Target, a DUF2267 domain-containing protein from the Patescibacteria group: MMTTEERLRFIVTKVEQSPLPDPEKLKLYTAMREGIKACVMPVLLKNMSKEQLDRLNTHLDEVTPEKFVELVTSALRTPDVYTDMDELLGQVLDSYEKTLQEYHIID

Starting binder, a nanobody (VHH): EVQLQESGGGLVQAGGSLRLSCAASGRTFSIFAVGWFRQAPGKEREFVAEIIWSVGRAYYADSVKGRFTISRDNAKNTVYLQMNSLKPEDTAVYYCAAWALYLLDYGYWGQGTQVTVSS

Predicted structure:
């Protein structure tokens, strides 16, 4: 059984090996990156305390990338958060696999 | 976690070349992309180039297209930035960064290496 990381590498490898034009490959890589980014925010918000959410909302436009990484890293130390994030990423990968099937890149 | 260490910076004359290296260690299996960024004094940090780790597909900022090349050596877990036809405007601290799975953006950063291009 493939891990989520292995699934992502498999998908990326299949897109690269495909006969798609380079602009279409770029579009798919960009979509995958954006989908991965979208997985993290719901899991972070679901698992943040009311106090953490209040601090984030008060300073939303002041959150630096470094601060955001600290929040994500802290959440990943919790096994339930990791499992929830991995499940959502799996759903995103399911959607990408469906797209690749439509392109006849994978079976 | 991922640790990154840059090397290869220095002083070079305009028109010259330098090659920067970024050695990655730790949980490198989680890396999706590695990028180079630069920051000149008094300016915001800006994107230079990135490479998709598993397949080697590269992207460049318009200001460096045709002059800079990003590449990787998977066996060494190392990414390179070959900088040719350097201009004084390329003077900056260059940072290597990694975007790992489960992050919203680039979250692991090296300490930076100074590149100075003299007239």
């Amino acid at each position: 059984m493939m891990t989520t990381e292995e699934r992502l590498r498999f998908i990326v490898t299949k897109v690269e090996q495909s006969p798609l034009p380079d602009p279409e490959k770029l579009k798919l890589y960009t979509a995958m990156r954006e989908g991965i980014k979208a997985c993290v925010m719901p899991v972070l918000l679901k698992n943040m305390s009311k106090e953490q959410l209040d601090r984030l909302n008060t300073h939303l436009d002041e959150v630096t990338p470094e601060k955001f990484v600290e929040l994500v890293t802290s959440a990943l130390r919790t096994p339930d958060v990791y499992t929830d994030m991995d499940e959502l990423l799996g759903q995103v990968l399911d959607s990408y696999e469906k797209t690749l099937q439509e392109y006849h890149i994978i079976d | 976690e991922v640790q990154l260490q840059e090397s290869g910076g220095g002083l070079v004359q305009a028109g010259g070349s330098l090659r920067l290296s970024c050695a990655a260690s730790g949980r490198t299996f989680s890396i999706f992309a590695v990028g180079w960024f630069r920051q000149a004094p008094g300016k915001e940090r800006e994107f230079v180039a990135e490479i998709i780790w598993s397949v080697g597909r590269a992207y460049y900022a318009d200001s460096v297209k045709g002059r800079f090349t990003i590449s990787r050596d998977n066996a060494k877990n190392t990414v390179y930035l070959q900088m040719n036809s350097l201009k004084p405007e390329d003077t900056a601290v260059y940072y290597c960064a990694a975007w790992a799975l489960y992050l919203l953006d680039y979250g692991y950063w090296g300490q930076g290496t100074q590149v100075t291009v003299s007239s």

The site lies on the target's helices and mixes hydrophobic residues, including Ile36, Val69, Val72, Leu76, Met85 and Leu89, with charged ones such as Glu5, Arg9, Glu16, Asp22, Arg33 and Lys37. Initially, the binder's CDR1 lies against target Leu8 and Arg9, CDR2 forms salt bridges, and CDR3 supplies much of the hydrophobic contact. Numbering is sequential along each chain, with no antibody scheme applied.

Every structure and binding effect here is computed, not measured. Each trial makes substitutions in the parent sequence, meaning the best binder so far, and is compared with it.

Q: What's the verdict on p.Asp105Leu?

A: Unfavourable, with weaker predicted binding. The binder's Asp105, in CDR3, has no steady contact with the target, and the leucine variant yields no reliable model of the complex. Exchanging a charge for a hydrophobic group might disturb the loop, but the contacts offer no explanation. The parent sequence stays.

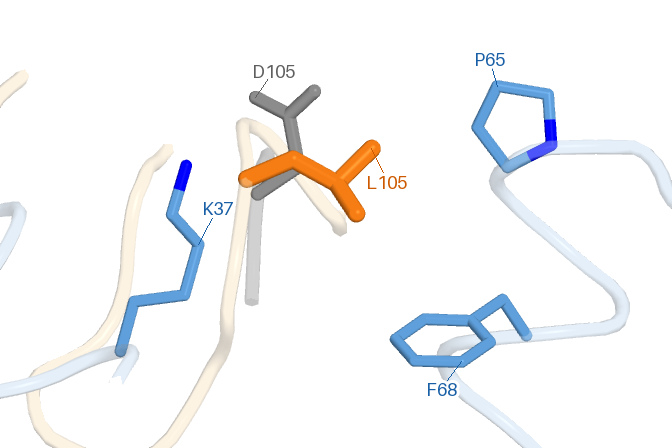
The p.Asp105Leu site near target Lys37, Pro65 and Phe68, with the old side chain gray, the new one orange and target residues blue. Dashes in these pictures mark polar contacts in a single prediction; some don't hold up in repeat predictions, and the text doesn't count them.

Q: How does the variant with p.Glu50Val, p.Tyr59Trp and p.Leu103Met fare against the target?

A: It is predicted to fare far worse and is dropped. In the parent sequence, CDR2's Glu50 forms a salt bridge with target Arg33, Tyr59 rests on target Leu26, and CDR3's Leu103 meets target Val69 and Val72. The variant cannot be placed with confidence. Valine cannot keep the salt bridge, but any of these substitutions could be responsible.

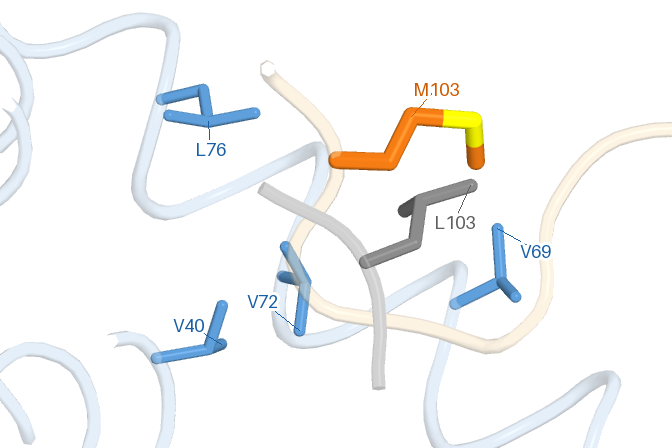
The p.Leu103Met substitution, overlaid on the parent pose, beside target Val40, Val69, Val72 and Leu76.

Q: Do p.Phe29Ser, p.Ser54Ala and p.Trp99Glu together make the binder–target association less stable?

A: No, the predicted association becomes more stable. In CDR1, Ser29 gives up phenylalanine's packing against target Arg9, keeps the backbone hydrogen bond to it, and adds a hydrogen bond to target Glu5. In CDR2, Ala54 settles against Arg9, which serine only grazed. In CDR3, Trp99 lay against target Arg33 and Lys37, whereas Glu99 forms a salt bridge with Arg33.

Polar partners plausibly suit these charged target residues better than aromatic rings do, though no single substitution can take the credit. All three enter the parent sequence.

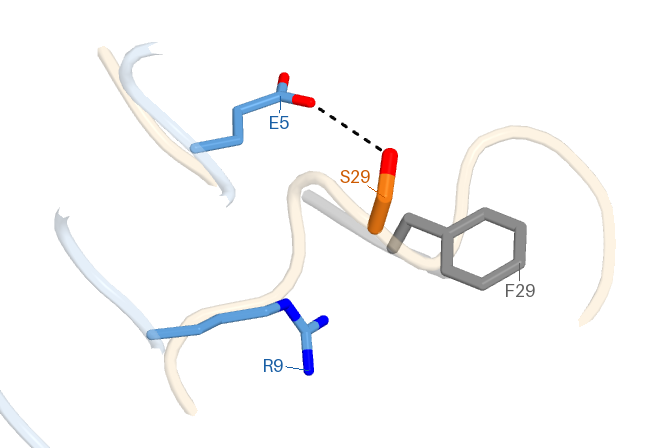
The p.Phe29Ser substitution with target Glu5 and Arg9.

Q: What's the verdict on p.Phe32Asn, p.Leu101Tyr and p.Tyr102Gln together?

A: Strongly unfavourable, with much weaker predicted binding and no dependable pose. In the parent sequence, CDR1's Phe32 contacts target Leu8, Val12 and Arg33, while CDR3's Leu101 contacts target Glu5 and Leu89. Its neighbour Tyr102 nestles among target Leu76, Tyr82, Met85 and Leu89 and hydrogen-bonds to Asp86. Replacing rings with amides probably sacrifices hydrophobic packing, and tyrosine may crowd position 101, but these effects cannot be separated. None is kept.

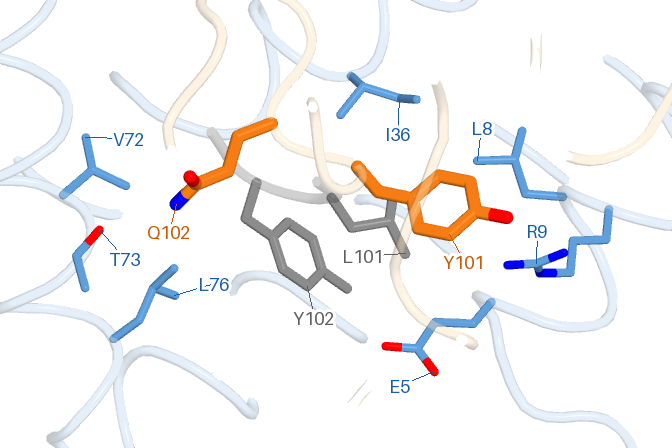
The p.Tyr102Gln and p.Leu101Tyr substitutions, overlaid on the parent pose, near target Glu5, Leu8, Ile36 and Leu76.

Q: How does p.Ser30His fare compared with the parent sequence?

A: It fares worse in the prediction. CDR1's Ser30 only brushes target Glu5 and Arg9. Histidine presses against target Glu5 and Tyr82 and hydrogen-bonds to the latter, but binder Phe32 loses target Val12 and binder Leu101 loses target Leu89. The larger ring seems to gain local contacts at the expense of hydrophobic ones elsewhere. Serine stays.

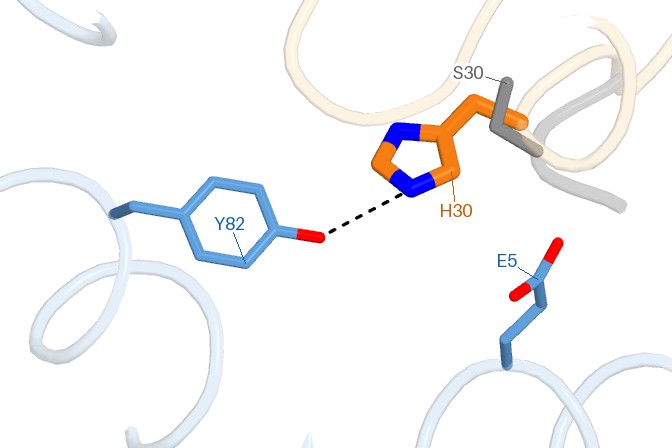
The p.Ser30His substitution with target Glu5 and Tyr82.

Q: Does p.Leu103Val make the association less stable?

A: No, it is computed to be more stable. CDR3's Leu103 sits against target Val69 and Val72, whereas the shorter valine makes only light contact with target Val40 and Val72. The contacts do not account for the gain, although a compact hydrophobic side chain may let the loop seat more easily. Val103 is carried forward.

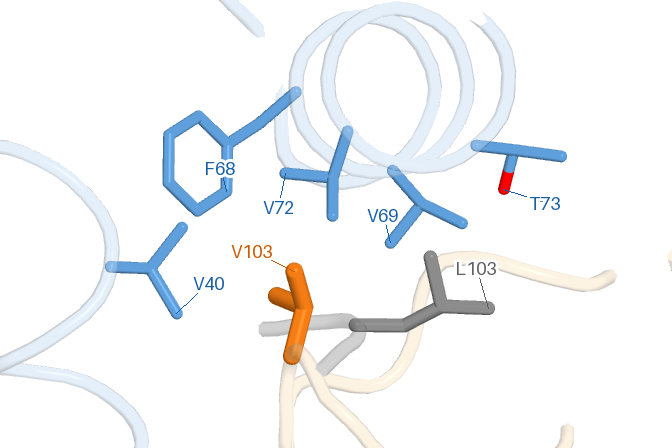
The p.Leu103Val substitution among target Val40, Phe68, Val69, Val72 and Thr73.

Q: What's the verdict on p.Arg57Asn?

A: Very unfavourable, as predicted binding is far weaker. CDR2's Arg57 lies along target Glu16 and forms salt bridges with Glu16 and Asp22, despite the like charge of target Lys25 nearby. The asparagine variant has no trustworthy pose. A short, neutral side chain presumably cannot replace arginine's reach and charge at this acidic patch, so Arg57 remains.

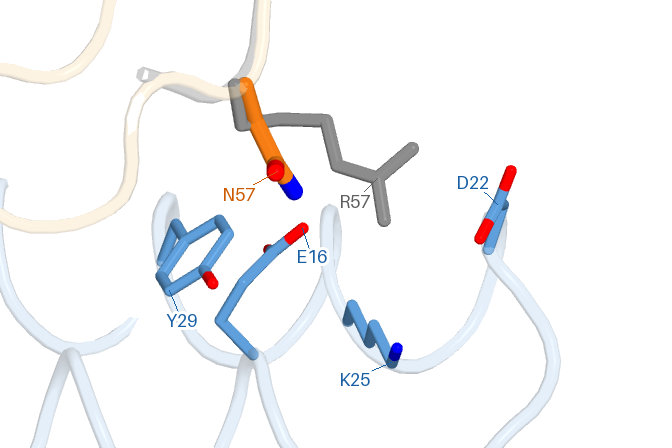
The p.Arg57Asn substitution, overlaid on the parent pose, with target Glu16, Asp22, Lys25 and Tyr29.

Q: How does p.Asp105Trp fare against the target?

A: It is predicted to fare about equally. The binder's Asp105 now rests against target Lys37, and tryptophan extends that contact to target Val40 and Phe68. The extra packing may merely offset the loss of a negative charge beside lysine. It also suggests that hydrophobicity alone does not explain the earlier leucine result. Asp105 is retained.

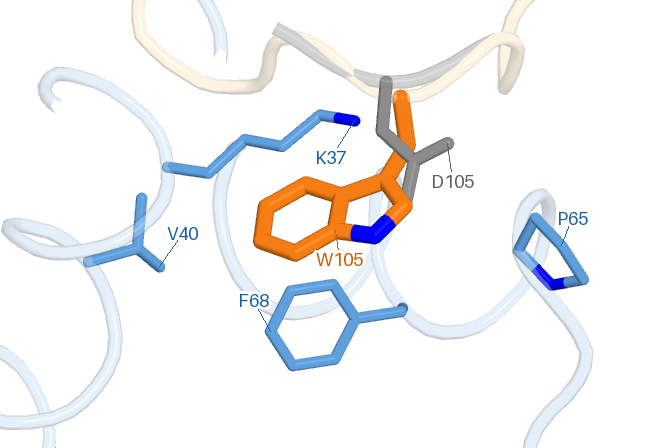
The p.Asp105Trp substitution with target Lys37, Val40, Pro65 and Phe68.

Q: Do p.Ile52Tyr, p.Arg57Tyr and p.Asp105Leu together make the association less stable?

A: Yes, the predicted association is far less stable, and no convincing pose emerges. In the parent sequence, CDR2's Ile52 skims target Val12 and Arg33, Arg57 pairs with target Glu16 and Asp22, and Asp105 touches target Lys37. Losing the arginine's salt bridges is a likely contributor, in line with the asparagine trial. However, p.Asp105Leu was also unfavourable alone, and p.Ile52Tyr is untested by itself. The parent sequence is unchanged.

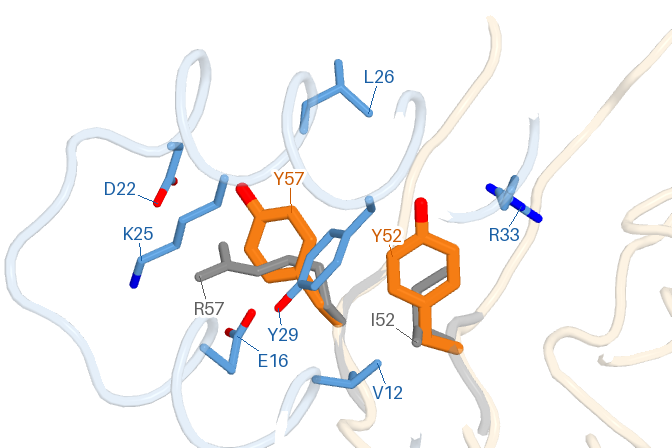
The p.Arg57Tyr and p.Ile52Tyr substitutions, overlaid on the parent pose, near target Val12, Glu16, Asp22 and Arg33.

Q: What's the verdict on p.Leu104Met?

A: Favourable: predicted binding improves. By now CDR3's Leu104 makes only glancing contact with target Lys37, while methionine lies along target Arg33, Ile36 and Lys37. Binder Tyr102 also gains contact with target Ile36 and Cys39 and a hydrogen bond to the backbone of target Met85, although binder Leu101 loses target Glu5.

Methionine's flexible, unbranched chain probably fits the hydrocarbon stems of arginine and lysine and helps the loop settle deeper. Met104 joins the parent sequence.

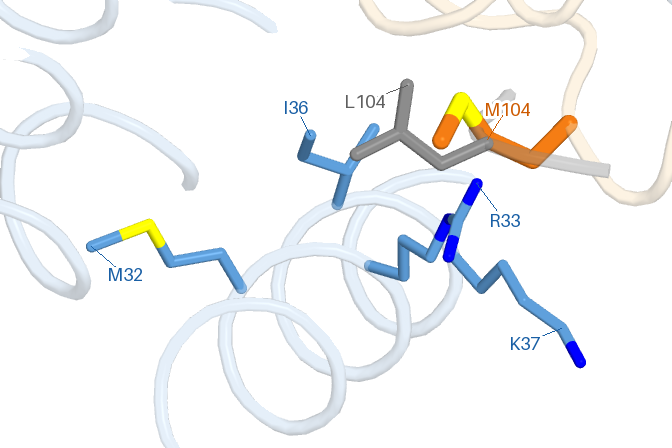
The p.Leu104Met substitution with target Met32, Arg33, Ile36 and Lys37.

Q: How does p.Ser29Lys fare compared with the parent sequence?

A: About equally, by prediction. Lysine loses the binder serine's hydrogen bond to target Glu5 and forms no salt bridge in its place, but the backbone hydrogen bond to target Arg9 persists. The side-chain bond therefore looks dispensable. Ser29 stays.

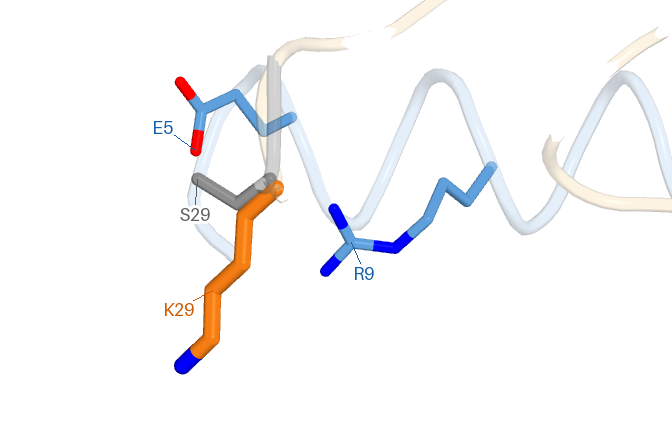
The p.Ser29Lys substitution beside target Glu5 and Arg9.

Q: Does p.Ser30Thr make the association less stable?

A: No, computed stability is about the same. The binder's Ser30 lightly touches target Glu5 and Tyr82, and threonine makes firmer contact with Glu5. There appears to be room for an added methyl group, without the losses seen with histidine, but it brings no clear benefit and is not adopted.

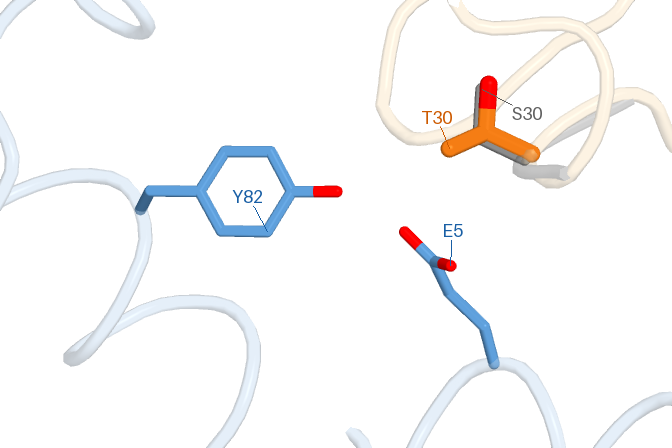
The p.Ser30Thr substitution beside target Glu5 and Tyr82.

Q: What's the verdict on p.Tyr106His?

A: Unfavourable, since predicted binding weakens. At this CDR3 position, tyrosine and histidine alike only graze target Arg33, and binder Leu101 regains contact with target Glu5. These contacts leave the decline unexplained, though tyrosine may help support the loop's shape. Tyr106 is kept.

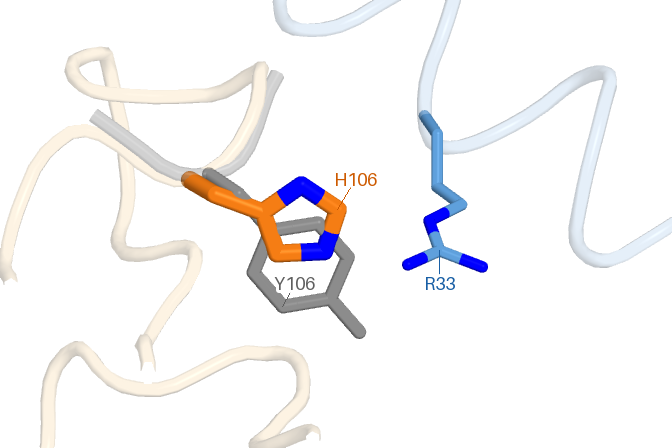
The p.Tyr106His substitution with target Arg33.

Q: How does p.Gly107Glu fare against the target?

A: It is expected to fare far worse. CDR3's Gly107 just reaches target Val69, and glutamate adds only a faint contact with target Thr73. Binder Leu101 picks up target Glu5, but the framework's Glu1 loses target Thr73, binder Phe32 loses target Met32, and binder Tyr102 loses target Ile36. A larger, charged residue may shift the binder, or the loop may need glycine's backbone freedom. Glycine remains.

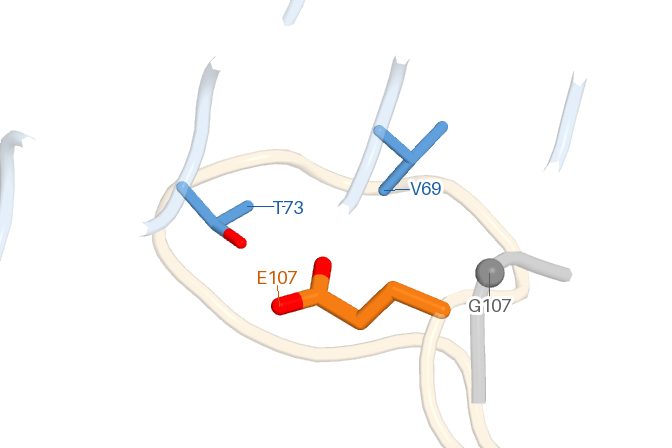
The p.Gly107Glu substitution with target Val69 and Thr73.

Q: Does p.Ser29Thr make the association less stable?

A: No, predicted stability is essentially unchanged. Threonine preserves the binder serine's hydrogen bond to target Glu5 and its backbone bond to target Arg9, as suits an exchange between small hydroxyl-bearing residues. The parent sequence keeps serine.

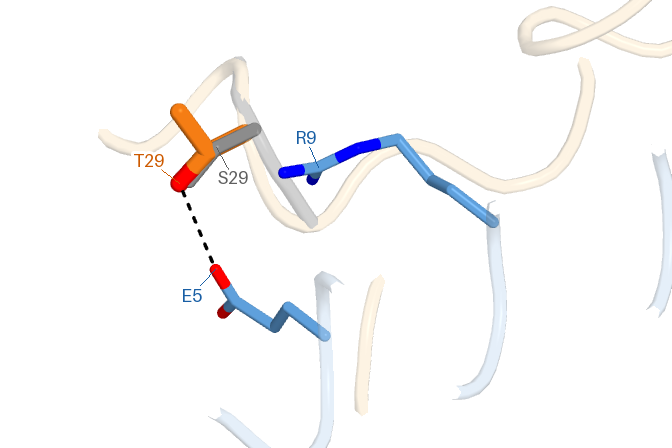
The p.Ser29Thr substitution near target Glu5 and Arg9.

Q: What's the verdict on p.Glu50Trp?

A: Unfavourable, with weaker modelled binding. The binder's Glu50 forms a salt bridge with target Arg33, whereas tryptophan only brushes target Leu26 and Arg33. Binder Ile52 gains target Tyr29, but binder Val103 loses its contact with target Val69. The loosely placed ring seems a poor exchange for a charge pair, and Glu50 stays.

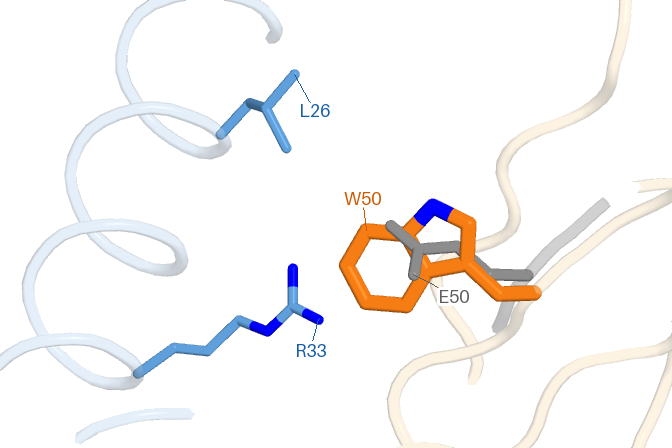
The p.Glu50Trp substitution with target Leu26 and Arg33.

Q: How does p.Tyr106Val fare compared with the parent sequence?

A: It fares far worse in the prediction and is not kept. The binder's Tyr106 has only a marginal contact with target Arg33, while valine lies against target Pro65, Phe68 and Val69. Binder Ser30, Glu99 and Leu101 also gain packing on target Glu5, Arg33 and Thr4, respectively. However, binder Tyr102 loses target Ile36 and Cys39 and its hydrogen bond to the Met85 backbone. Together with the histidine result, this suggests that Tyr106 helps hold CDR3 in position.

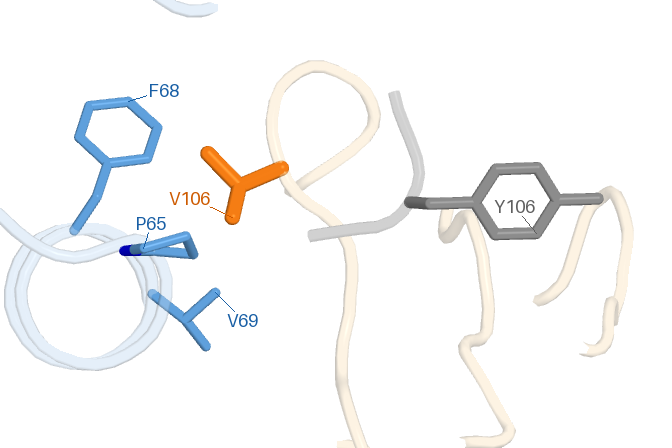
The p.Tyr106Val substitution near target Pro65, Phe68 and Val69, with the parent binder overlaid on the variant's pose.

The best design overall carries p.Phe29Ser, p.Ser54Ala, p.Trp99Glu, p.Leu103Val and p.Leu104Met. It is predicted to bind far better than the starting nanobody, with a confidently modelled interface.

Its sequence: EVQLQESGGGLVQAGGSLRLSCAASGRTSSIFAVGWFRQAPGKEREFVAEIIWAVGRAYYADSVKGRFTISRDNAKNTVYLQMNSLKPEDTAVYYCAAEALYVMDYGYWGQGTQVTVSS

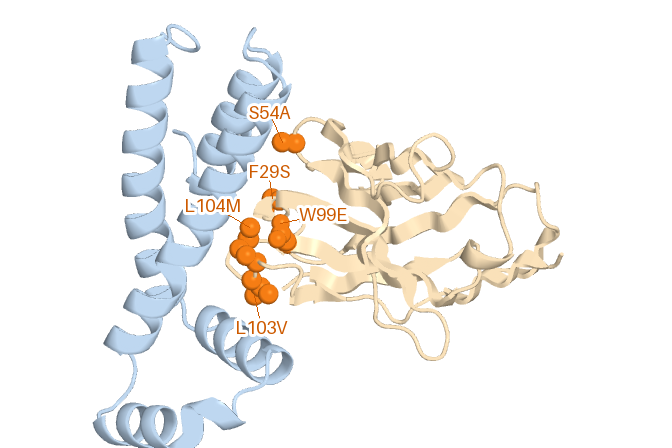
The whole final complex, with the target pale blue, the binder pale orange and side chains that differ from the start shown as orange spheres.

For this target, the predictions favour a hydrophobic centre flanked by matched charges. Binder Tyr102 packs among target Ile36, Cys39, Leu76, Tyr82, Met85 and Leu89 while hydrogen-bonding to Met85 and Asp86. Binder Phe32 and Leu101 add packing around target Leu8 and Ile36, though these three binder positions were only tested together. A compact valine suits binder position 103, against target Val69 and Val72, and a flexible methionine suits 104, along target Arg33, Ile36 and Lys37.

Around this centre, the predictions favour arginine at binder position 57 for target Glu16 and Asp22, and glutamate at 50 for target Arg33. Glu99, which also pairs with Arg33, and the small Ala54 belong to a favourable combination with Ser29. Binder position 29 accepts serine, threonine or lysine, each keeping the backbone bond to target Arg9. Position 30 does best kept small, and 105 takes aspartate or tryptophan, while leucine there is disfavoured.

The predictions argue against removing the charges at 50 and 57, or replacing Tyr106 and Gly107, however little those two touch the target. They also discourage gaining peripheral contacts at the cost of the packing made by binder Phe32, Leu101 and Tyr102.